The target is a methyltransferase type 11 domain-containing protein from a fish of the group Euacanthomorphacea, possibly a single domain of it.

Target sequence: MSDSSRTADDARAAFQSCKSRDPKDQVQFYDSWAENYEEDHTLMSYRAPDLAVNFLSDHFSGNPEDALVLDVACGSGWVARVMVKLGFRLFVGVDGSKGMLEQAAQTGLYQDLKLALLGPEPLPAPPDTFDVVIMVGALDDGFAPVSVVRELCNAAKPGGLVCMARGDHRATSSHRYKKDLERELQLMEEDGLWSLVRVQHVHRYMEDPHVTQEEQEEQEEQEEQEERYITGNIYLYRKSSRAAVHS

The starting design is a 72-residue helical minibinder: MSEEERRELEEIFAELEKEFPEEAKELREAVRKRERGEKVSLREIFEKAQKLKEAFGSKSSRYFDLLLKLIR

The two are predicted to dock like this:
């Protein structure tokens, strides 16, 4: 970081500045935040891209250099930068923010980048195509709807992996979203669309980006460091294979 | 891939060959080799396609989608 003036307080303030649940307002917010997004998340101890990619890699079989990856809600391209260190080379990215996609383009890692606001627009990915589909973040109220997970599964090839990561944010709407998400993942498994490989519970997903200044001062005075963090989960599924059946 | 999609891809290759004959020829040959079962990786095909990405302009996503359907 060459800008020594940005702090965790600056990062939390930026994160908290978006008050709207309207998708168009959220796009504008991320467009304006795009250049500082990764630095601010690093200042909040955000590790989800590393954790999800390493978890996925532990279960990936085959040659990473030949695997086609769909990076959904790819943002600035953080996931691809982590994956390339593990031998993955072929990425298609999708995000709803033009500003974030400009950051992703600067990585030079994506063969194609597509602008799509998930929910209002369908996931712009052909079916049965990707060896790996990964979505780190954006699985929360006001962002991508739970229904997006069916589109993730649809884009994966038979036998392919689908990896999803989200943080357990404090809002009641986030808790409700989590319940709906996990129900949908289970229903898809019951329907035979995919099988659970593993869920990894993450104790320190990131520092709580929604802690108020007042709460921050109370926690520091009381030295309650564990209350600074939210938990999260990484969900890993394998799309069903059918040797003699058309879908 | 549909017959219509294959015609669309061939039209795209024909346009590219007019402006970038050597690069388009290399890409087409790599795709044909893979279709015949020869050892040509997806990485090699997409690296060659990437060299032509600027020529695709606003249609580049459609072109890559068609390539994906043909070679996956």
């Amino acid at each position: 970081m060459s800008d020594s003036s940005r702090t965790a307080d600056d990062a939390r303030a930026a994160f908290q500045s978006c008050k709207s649940r309207d998708p168009k307002d959220q796009v504008q917010f991320y467009d304006s935040w795009a250049e500082n997004y990764e630095e601010d998340h690093t200042l909040m101890s955000y590790r989800a891209p590393d954790l999800a990619v390493n978890f996925l890699s532990d279960h990936f079989s085959g040659n990473p250099e030949d695997a086609l990856v769909l990076d959904v809600a790819c943002g600035s391209g953080w996931v691809a930068r982590v994956m390339v260190k593990l031998g993955f080379r072929l990425f298609v990215g999708v995000d709803g923010s033009k500003g974030m996609l400009e950051q992703a383009a600067q990585t030079g890692l994506y063969q194609d980048l597509k602008l799509a606001l998930l929910g209002p627009e369908p996931l712009p990915a052909p079916p049965d195509t990707f060896d790996v589909v990964i979505m780190v973040g954006a699985l929360d109220d006001g962002f991508a709807p739970v229904s997006v997970v069916r589109e993730l599964c649809n884009a994966a090839k038979p036998g392919g992996l689908v990896c999803m990561a989200r943080g357990d944010h404090r809002a009641t709407s986030s808790h409700r979203y989590k319940k709906d998400l996990e129900r949908e993942l289970q229903l898809m498994e019951e329907d035979g669309l995919w099988s659970l490989v593993r869920v990894q519970h993450v104790h320190r997903y990131m520092e709580d980006p929604h802690v108020t200044q007042e709460e921050q001062e109370e926690q520091e005075e009381q030295e309650e460091q564990e209350e600074r963090y939210i938990t999260g989960n990484i969900y890993l599924y394998r799309k069903s294979s059918r040797a003699a059946v058309h879908s | 891939m549909s017959e219509e999609e294959r015609r669309e891809l061939e039209e795209i290759f024909a346009e590219l060959e007019k402006e970038f004959p050597e690069e388009a020829k290399e890409l087409r040959e790599a795709v044909r080799k893979r279709e015949r079962g020869e050892k040509v990786s997806l990485r090699e095909i997409f690296e060659k396609a990437q060299k032509l990405k600027e020529a695709f302009g606003s249609k580049s996503s459609r072109y890559f989608d068609l390539l994906l359907k043909l070679i996956r």

The site on the target spans helical Glu65 and Asp66, strand residues Leu68, Leu90, Val92, Asp112 and Lys114, and loop residues including Gln111, Pro126, Thr129, Asp131 and Lys157. The binder faces it with helices 3 and 4 and its last residue. All structures and outcomes here come from computation, with no experimental measurement behind them. Edits always refer to the binder.

Variant 1 makes R34K, in helix 2 away from the interface, and F64L, where helix 4 rests on target Asp112. It ranks far better than the start and becomes the running best. Leu64 keeps that contact, and binder Asp65 gains one with target Pro126. The smaller side chain may let the helix settle, though neither edit is tested alone.

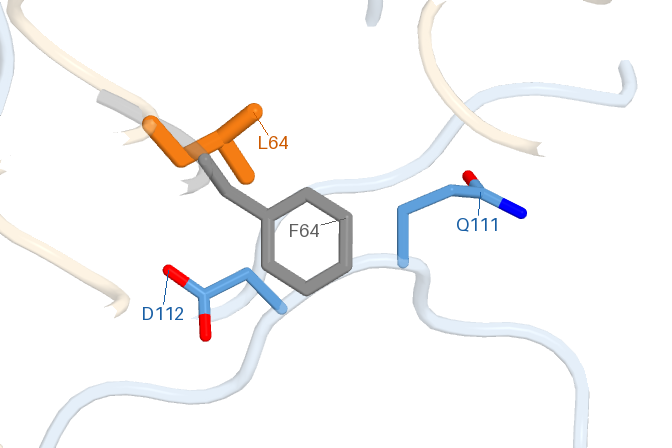
F64L beside target Gln111 and Asp112, with the old side chain gray, the new one orange and target residues blue. Throughout, dashed lines are the polar contacts of just the one model drawn; a bond that most other predictions lack is treated as absent in the text.

Variant 2 combines R43W, D65Y, L68M and R72T. Arg43 lies against target Leu90, Asp65 pairs with target Lys114, and the binder's Leu68 meets the target's Leu68. Arg72 forms a salt bridge to target Asp131 and a hydrogen bond to the Thr129 backbone. The set is computed to be strongly unfavorable. No reliable pose emerges, plausibly because both salt bridges go at once.

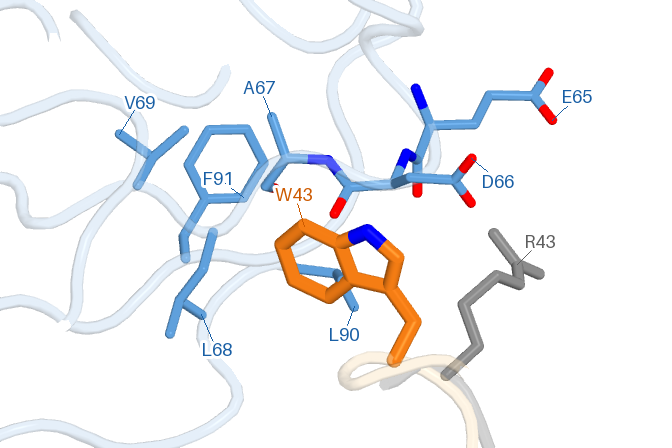
R43W laid onto the earlier pose, near target Glu65, Asp66 and Leu90.

Variant 3 introduces Q50G, A55H and S60Y. Of the old residues, only Gln50 reaches the target, grazing Gln111. The variant ranks better and is carried forward. Gly50 and His55 make no contact, while Tyr60 brushes target Gln111 and Asp112. Binder Leu68 also picks up target Thr129, and Lys69 picks up Pro126, so a snugger helix 4 may be the reason.

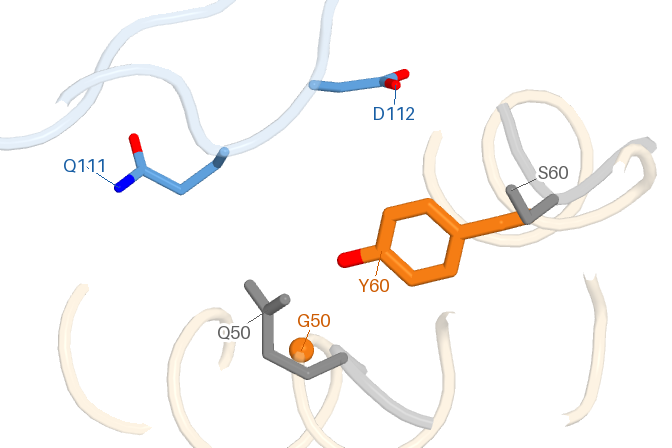
S60Y and Q50G with target Gln111 and Asp112.

Variant 4 tries L42P, S61Q and D65S. Leu42 sits on target Leu90, Ser61 hydrogen-bonds to target Asp112, and Asp65 holds target Lys114 and Pro126. It ranks much worse, with no dependable placement. Proline could distort helix 3, and serine cannot replace the aspartate's charge.

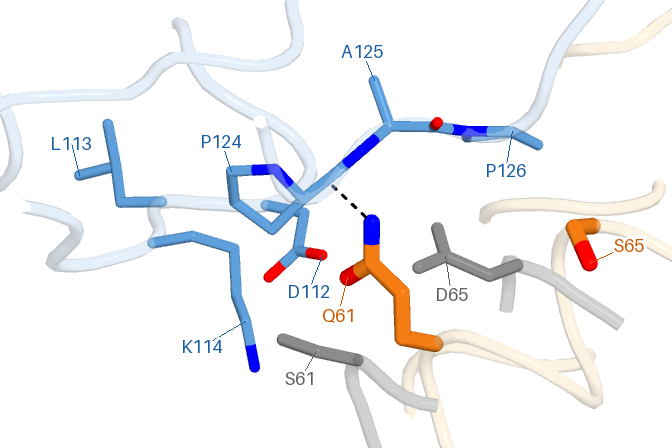
S61Q and D65S near target Asp112, Lys114 and Pro126.

Variant 5 makes I12L, F56L and Y63F off the interface, plus L64F over target Asp112. The ranking is essentially unchanged, and the running best stays. Phe64 extends to target Val92 and Gln111, and binder Tyr60 and Ser61 gain hydrogen bonds to the target's Gln111 backbone and Lys114, respectively. However, binder Asp65 leaves target Pro126 and Lys69 leaves Pro127, so gains and losses may cancel.

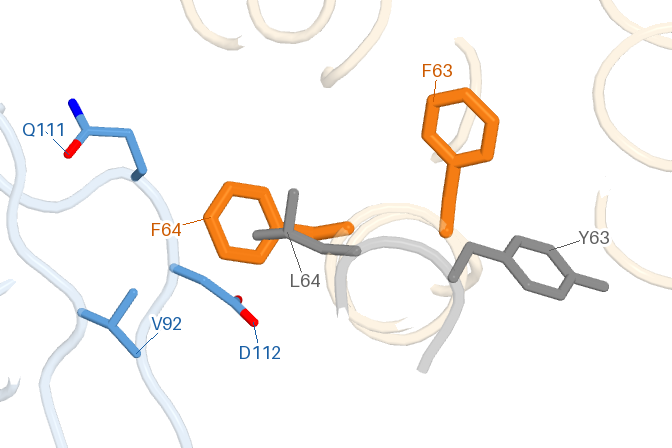
L64F and Y63F with target Val92, Gln111 and Asp112.

Variant 6 carries R43Q, Y60E, S61K and L68A. Arg43 now bridges to target Glu65 and Asp66, Tyr60 and Ser61 sit by target Asp112, and Leu68 covers target Leu68 and Thr129. The combination is computed to be very unfavorable, and its pose is uncertain. Likely costs include the lost charge pairing, an acid placed near an acid, and the gap left by alanine.

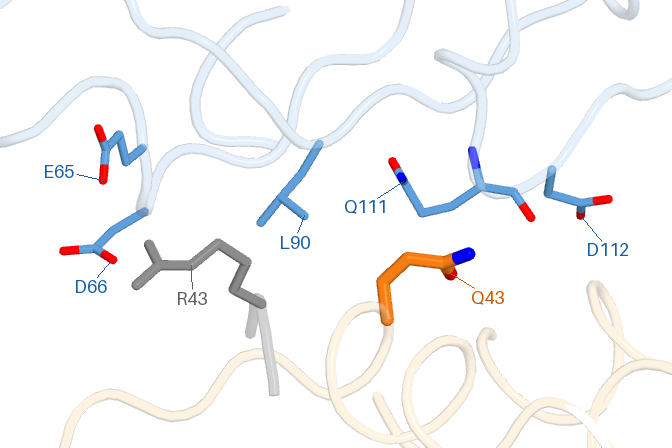
R43Q laid onto the earlier pose, with target Glu65, Asp66 and Leu90.

Variant 7 makes S2T, I45V, L52V and Y63F, all at positions without lasting target contact. It ranks better and takes over as the running best. The new residues also stay clear of the target, and binder Lys69 loses target Pro127. The contacts do not explain the gain.

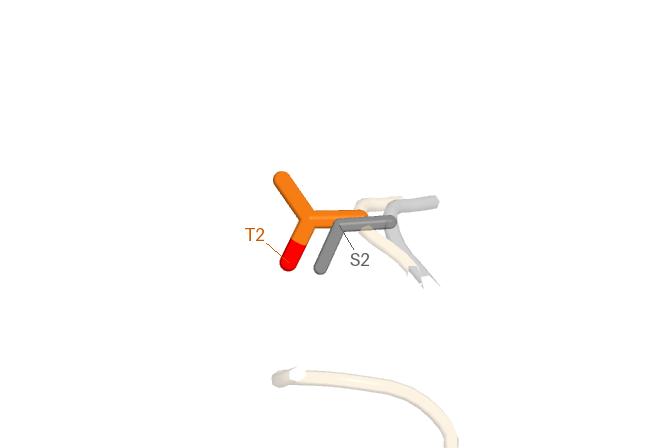
S2T, with no target residue close enough to draw.

Variant 8 brings L42M, S61A, D65E and R72L. Leu42 touches target Leu68 and Leu90, while Ser61, Asp65 and Arg72 bond to target Asp112, Lys114 and Asp131, respectively. The result ranks far worse and cannot be placed with confidence. Alanine and leucine offer no side-chain hydrogen bonds, which probably matters against these acidic partners.

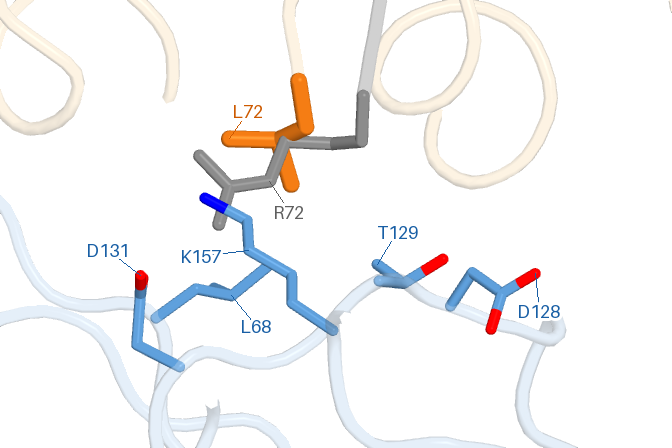
R72L near target Thr129, Asp131 and Lys157.

Variant 9 makes L42Y, F46Y, Y60H and R72M. Leu42 and Phe46 share target Leu68, Tyr60 skims target Gln111 and Asp112, and Arg72 holds target Thr129 and Asp131. These edits are computed to be highly unfavorable. The binder shifts, taking Tyr42 to target Pro126 and Thr129 and Tyr46 to target Leu68 and Val92. His60 bonds to the target's Gln111 backbone, but Met72 touches nothing, and binder Arg43 loses its bridge to target Glu65. The tyrosines may fit poorly on the original leucine patch.

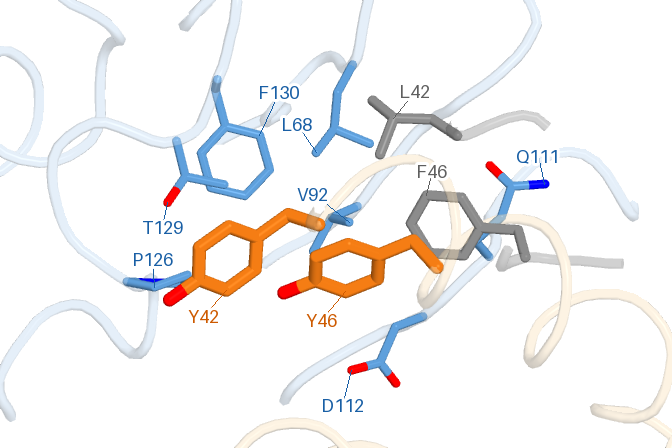
F46Y and L42Y with target Leu68, Val92, Pro126 and Thr129.

Variant 10 combines K53Q, S61W, L64P and D65F. Lys53 grazes target Gln111, Ser61 and Leu64 meet target Asp112, and Asp65 pairs with target Lys114. It ranks much worse. In a shifted pose, Trp61 lies along target Pro124 to Pro126 and Phe65 reaches target Val92, Pro126, Thr129 and Phe130, while Gln53 and Pro64 make no contact. The new packing apparently cannot offset lost polar bonds and a proline within helix 4.

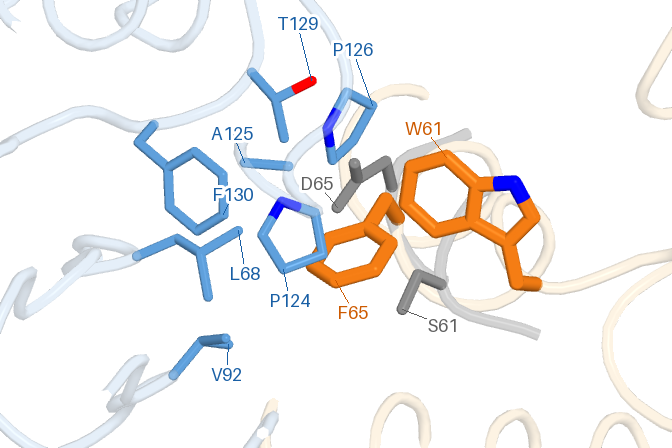
D65F and S61W near target Val92, Pro124, Pro126 and Phe130, with the old binder laid onto the new pose.

Variant 11 introduces F46R, K53N, D65E and R72N. Phe46 rests on target Leu68 and Gln111, Lys53 lightly touches that glutamine, and Asp65 and Arg72 make their salt bridges. The outcome is computed to be strongly unfavorable, with no trustworthy pose. Arginine probably suits the hydrophobic patch poorly, and Asn72 lacks the charge to pair with target Asp131.

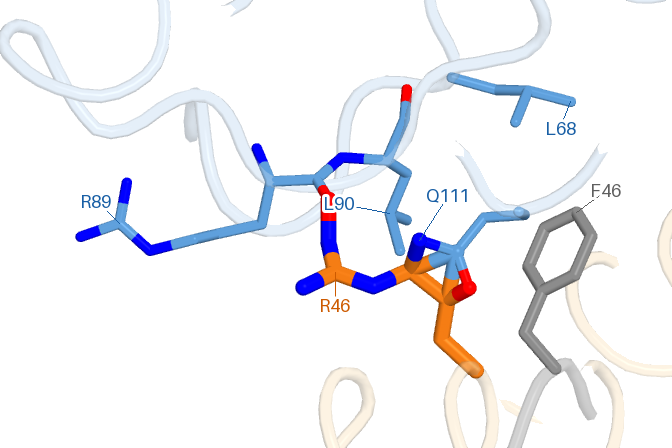
F46R near target Leu68, Arg89, Leu90 and Gln111.

Variant 12 makes R43Q, F46I, D65N and L68W. Arg43 and Asp65 pair with target Glu65 and Lys114, respectively, and binder Phe46 and Leu68 both press on target Leu68. It ranks far worse and finds no clear placement. Neutral amides give up the salt bridges, and the reshaped hydrophobic pair may no longer fit.

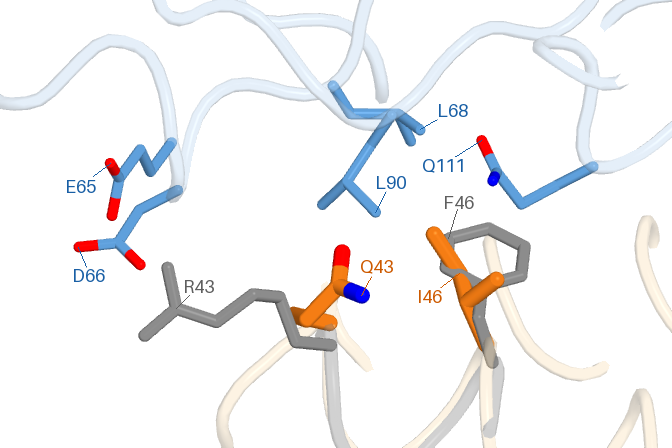
R43Q and F46I laid onto the earlier pose, near target Glu65, Asp66, Leu68 and Leu90.

Variant 13 carries F46Q, L64H, K69V and R72S. The old residues touch target Leu68 and Gln111, Asp112, Pro126, and Thr129 and Asp131, in that order. The set is computed to be very unfavorable. His64 and Val69 keep their partners, but Gln46 trades target Leu68 for Leu90, and Ser72 only skims target Thr129 and Lys157. The missing aromatic ring and Asp131 salt bridge are the likeliest causes.

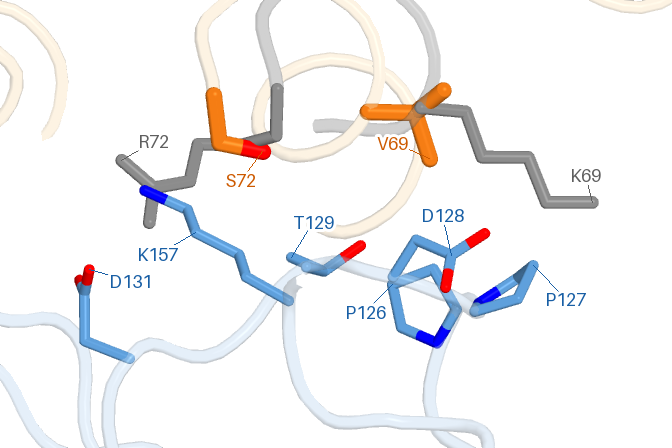
R72S and K69V with target Pro126, Thr129, Asp131 and Lys157.

Variant 14 pairs K34Y and E47S, neither at a steady contact, with L68I over target Leu68 and Thr129. It ranks much worse. Ile68 keeps only the leucine, while binder Lys69 and Arg72 stop packing on target Pro126 and Thr129, respectively. Isoleucine branches nearer the backbone, which may unsettle this end of helix 4, although the other edits could contribute.

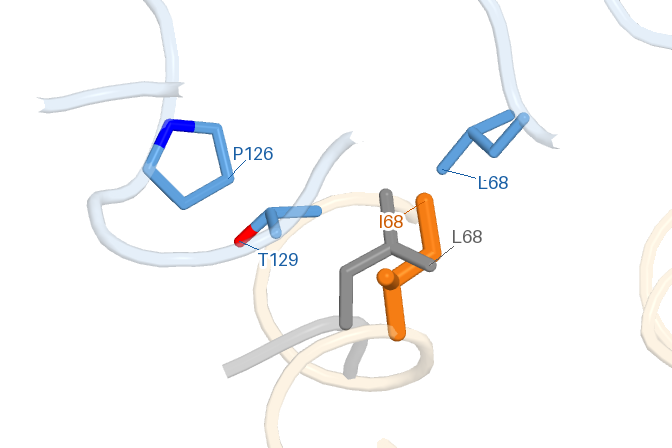
L68I with target Leu68, Pro126 and Thr129.

Variant 15 makes K34Y, V52L and H55A away from the target, and L64F against target Asp112. It is computed to be strongly unfavorable. Phe64 adds target Val92 and Gln111, and binder Tyr60 and Ser61 gain the same hydrogen bonds as in variant 5. These contacts do not account for the drop, and since variant 5 held level with Phe64, the other edits may be involved.

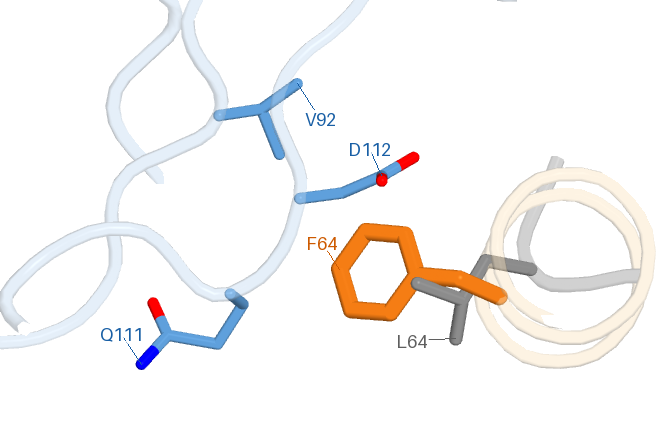
L64F with target Val92, Gln111 and Asp112.

Variant 16 makes A14E and L16I in helix 1 and A49L and F56L in helix 3, none in steady contact with the target. It ranks better and becomes the running best. The new residues remain off the interface, but binder Lys53 and Tyr60 now hydrogen-bond to the target's Gln111 backbone, and Arg43 packs against target Glu65. Repacking within the binder may position these side chains better.

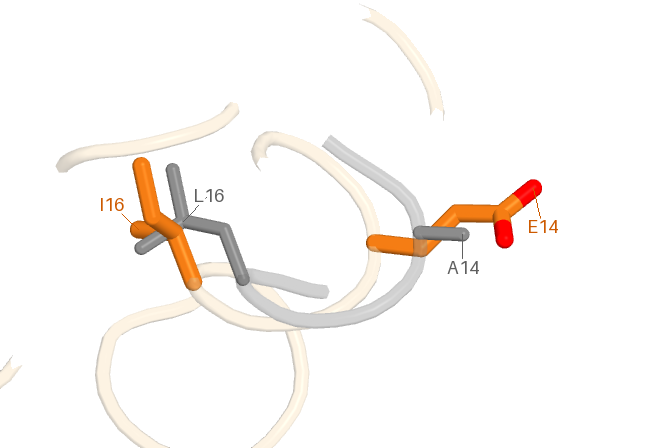
A14E and L16I, with no target residue near enough to draw.

Variant 17 makes K53H and D65E. Lys53 bonds to the target's Gln111 backbone, and Asp65 engages target Lys114 and Pro126. The pair ranks far worse. His53 loses contact, and Glu65 keeps Pro126 but forms no salt bridge despite retaining its charge. Side-chain reach seems to matter, though the two effects are not separated.

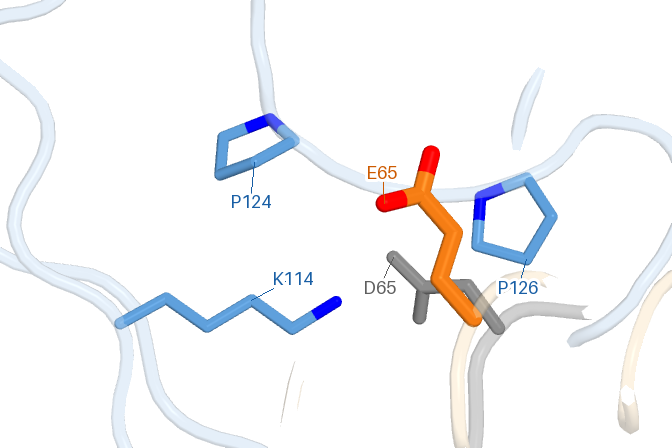
D65E with target Lys114, Pro124 and Pro126.

The best design overall is variant 16, which accumulates the edits of variants 1, 3, 7 and 16. It ranks far better than the start, and its interface is predicted with confidence.

Final sequence: MTEEERRELEEIFEEIEKEFPEEAKELREAVRKKERGEKVSLREVFEKLGKVKEHLGSKYSRFLDLLLKLIR

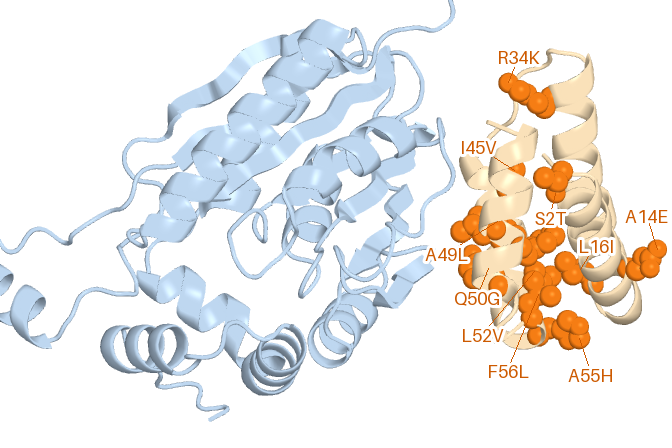
The final complex, with the target pale blue, the binder pale orange and side chains that differ from the start as orange spheres.

For this target, the predictions favor a hydrophobic center ringed by well-placed polar groups, although grouped edits leave each position's share uncertain. Binder Leu42, Phe46 and Leu68 cover the patch formed by target Leu68 and Leu90. Around it, binder Arg43 supplies positive charge to target Glu65 and Asp66, Arg72 does so to target Asp131, and the short acid Asp65 pairs with target Lys114. Binder Lys53 and Tyr60 hydrogen-bond to the target's Gln111 backbone, while small, polar Ser61 bonds to target Asp112, with Leu64 packed alongside.

The predictions disfavor sets of edits that remove these charges, lengthen the binder's Asp65, put proline in the contact helices, or change the shape or polarity of the hydrophobic center. Extra contacts alone do not ensure a better ranking. The computed gains come from keeping these anchors while adjusting the interface edge and the residues behind it.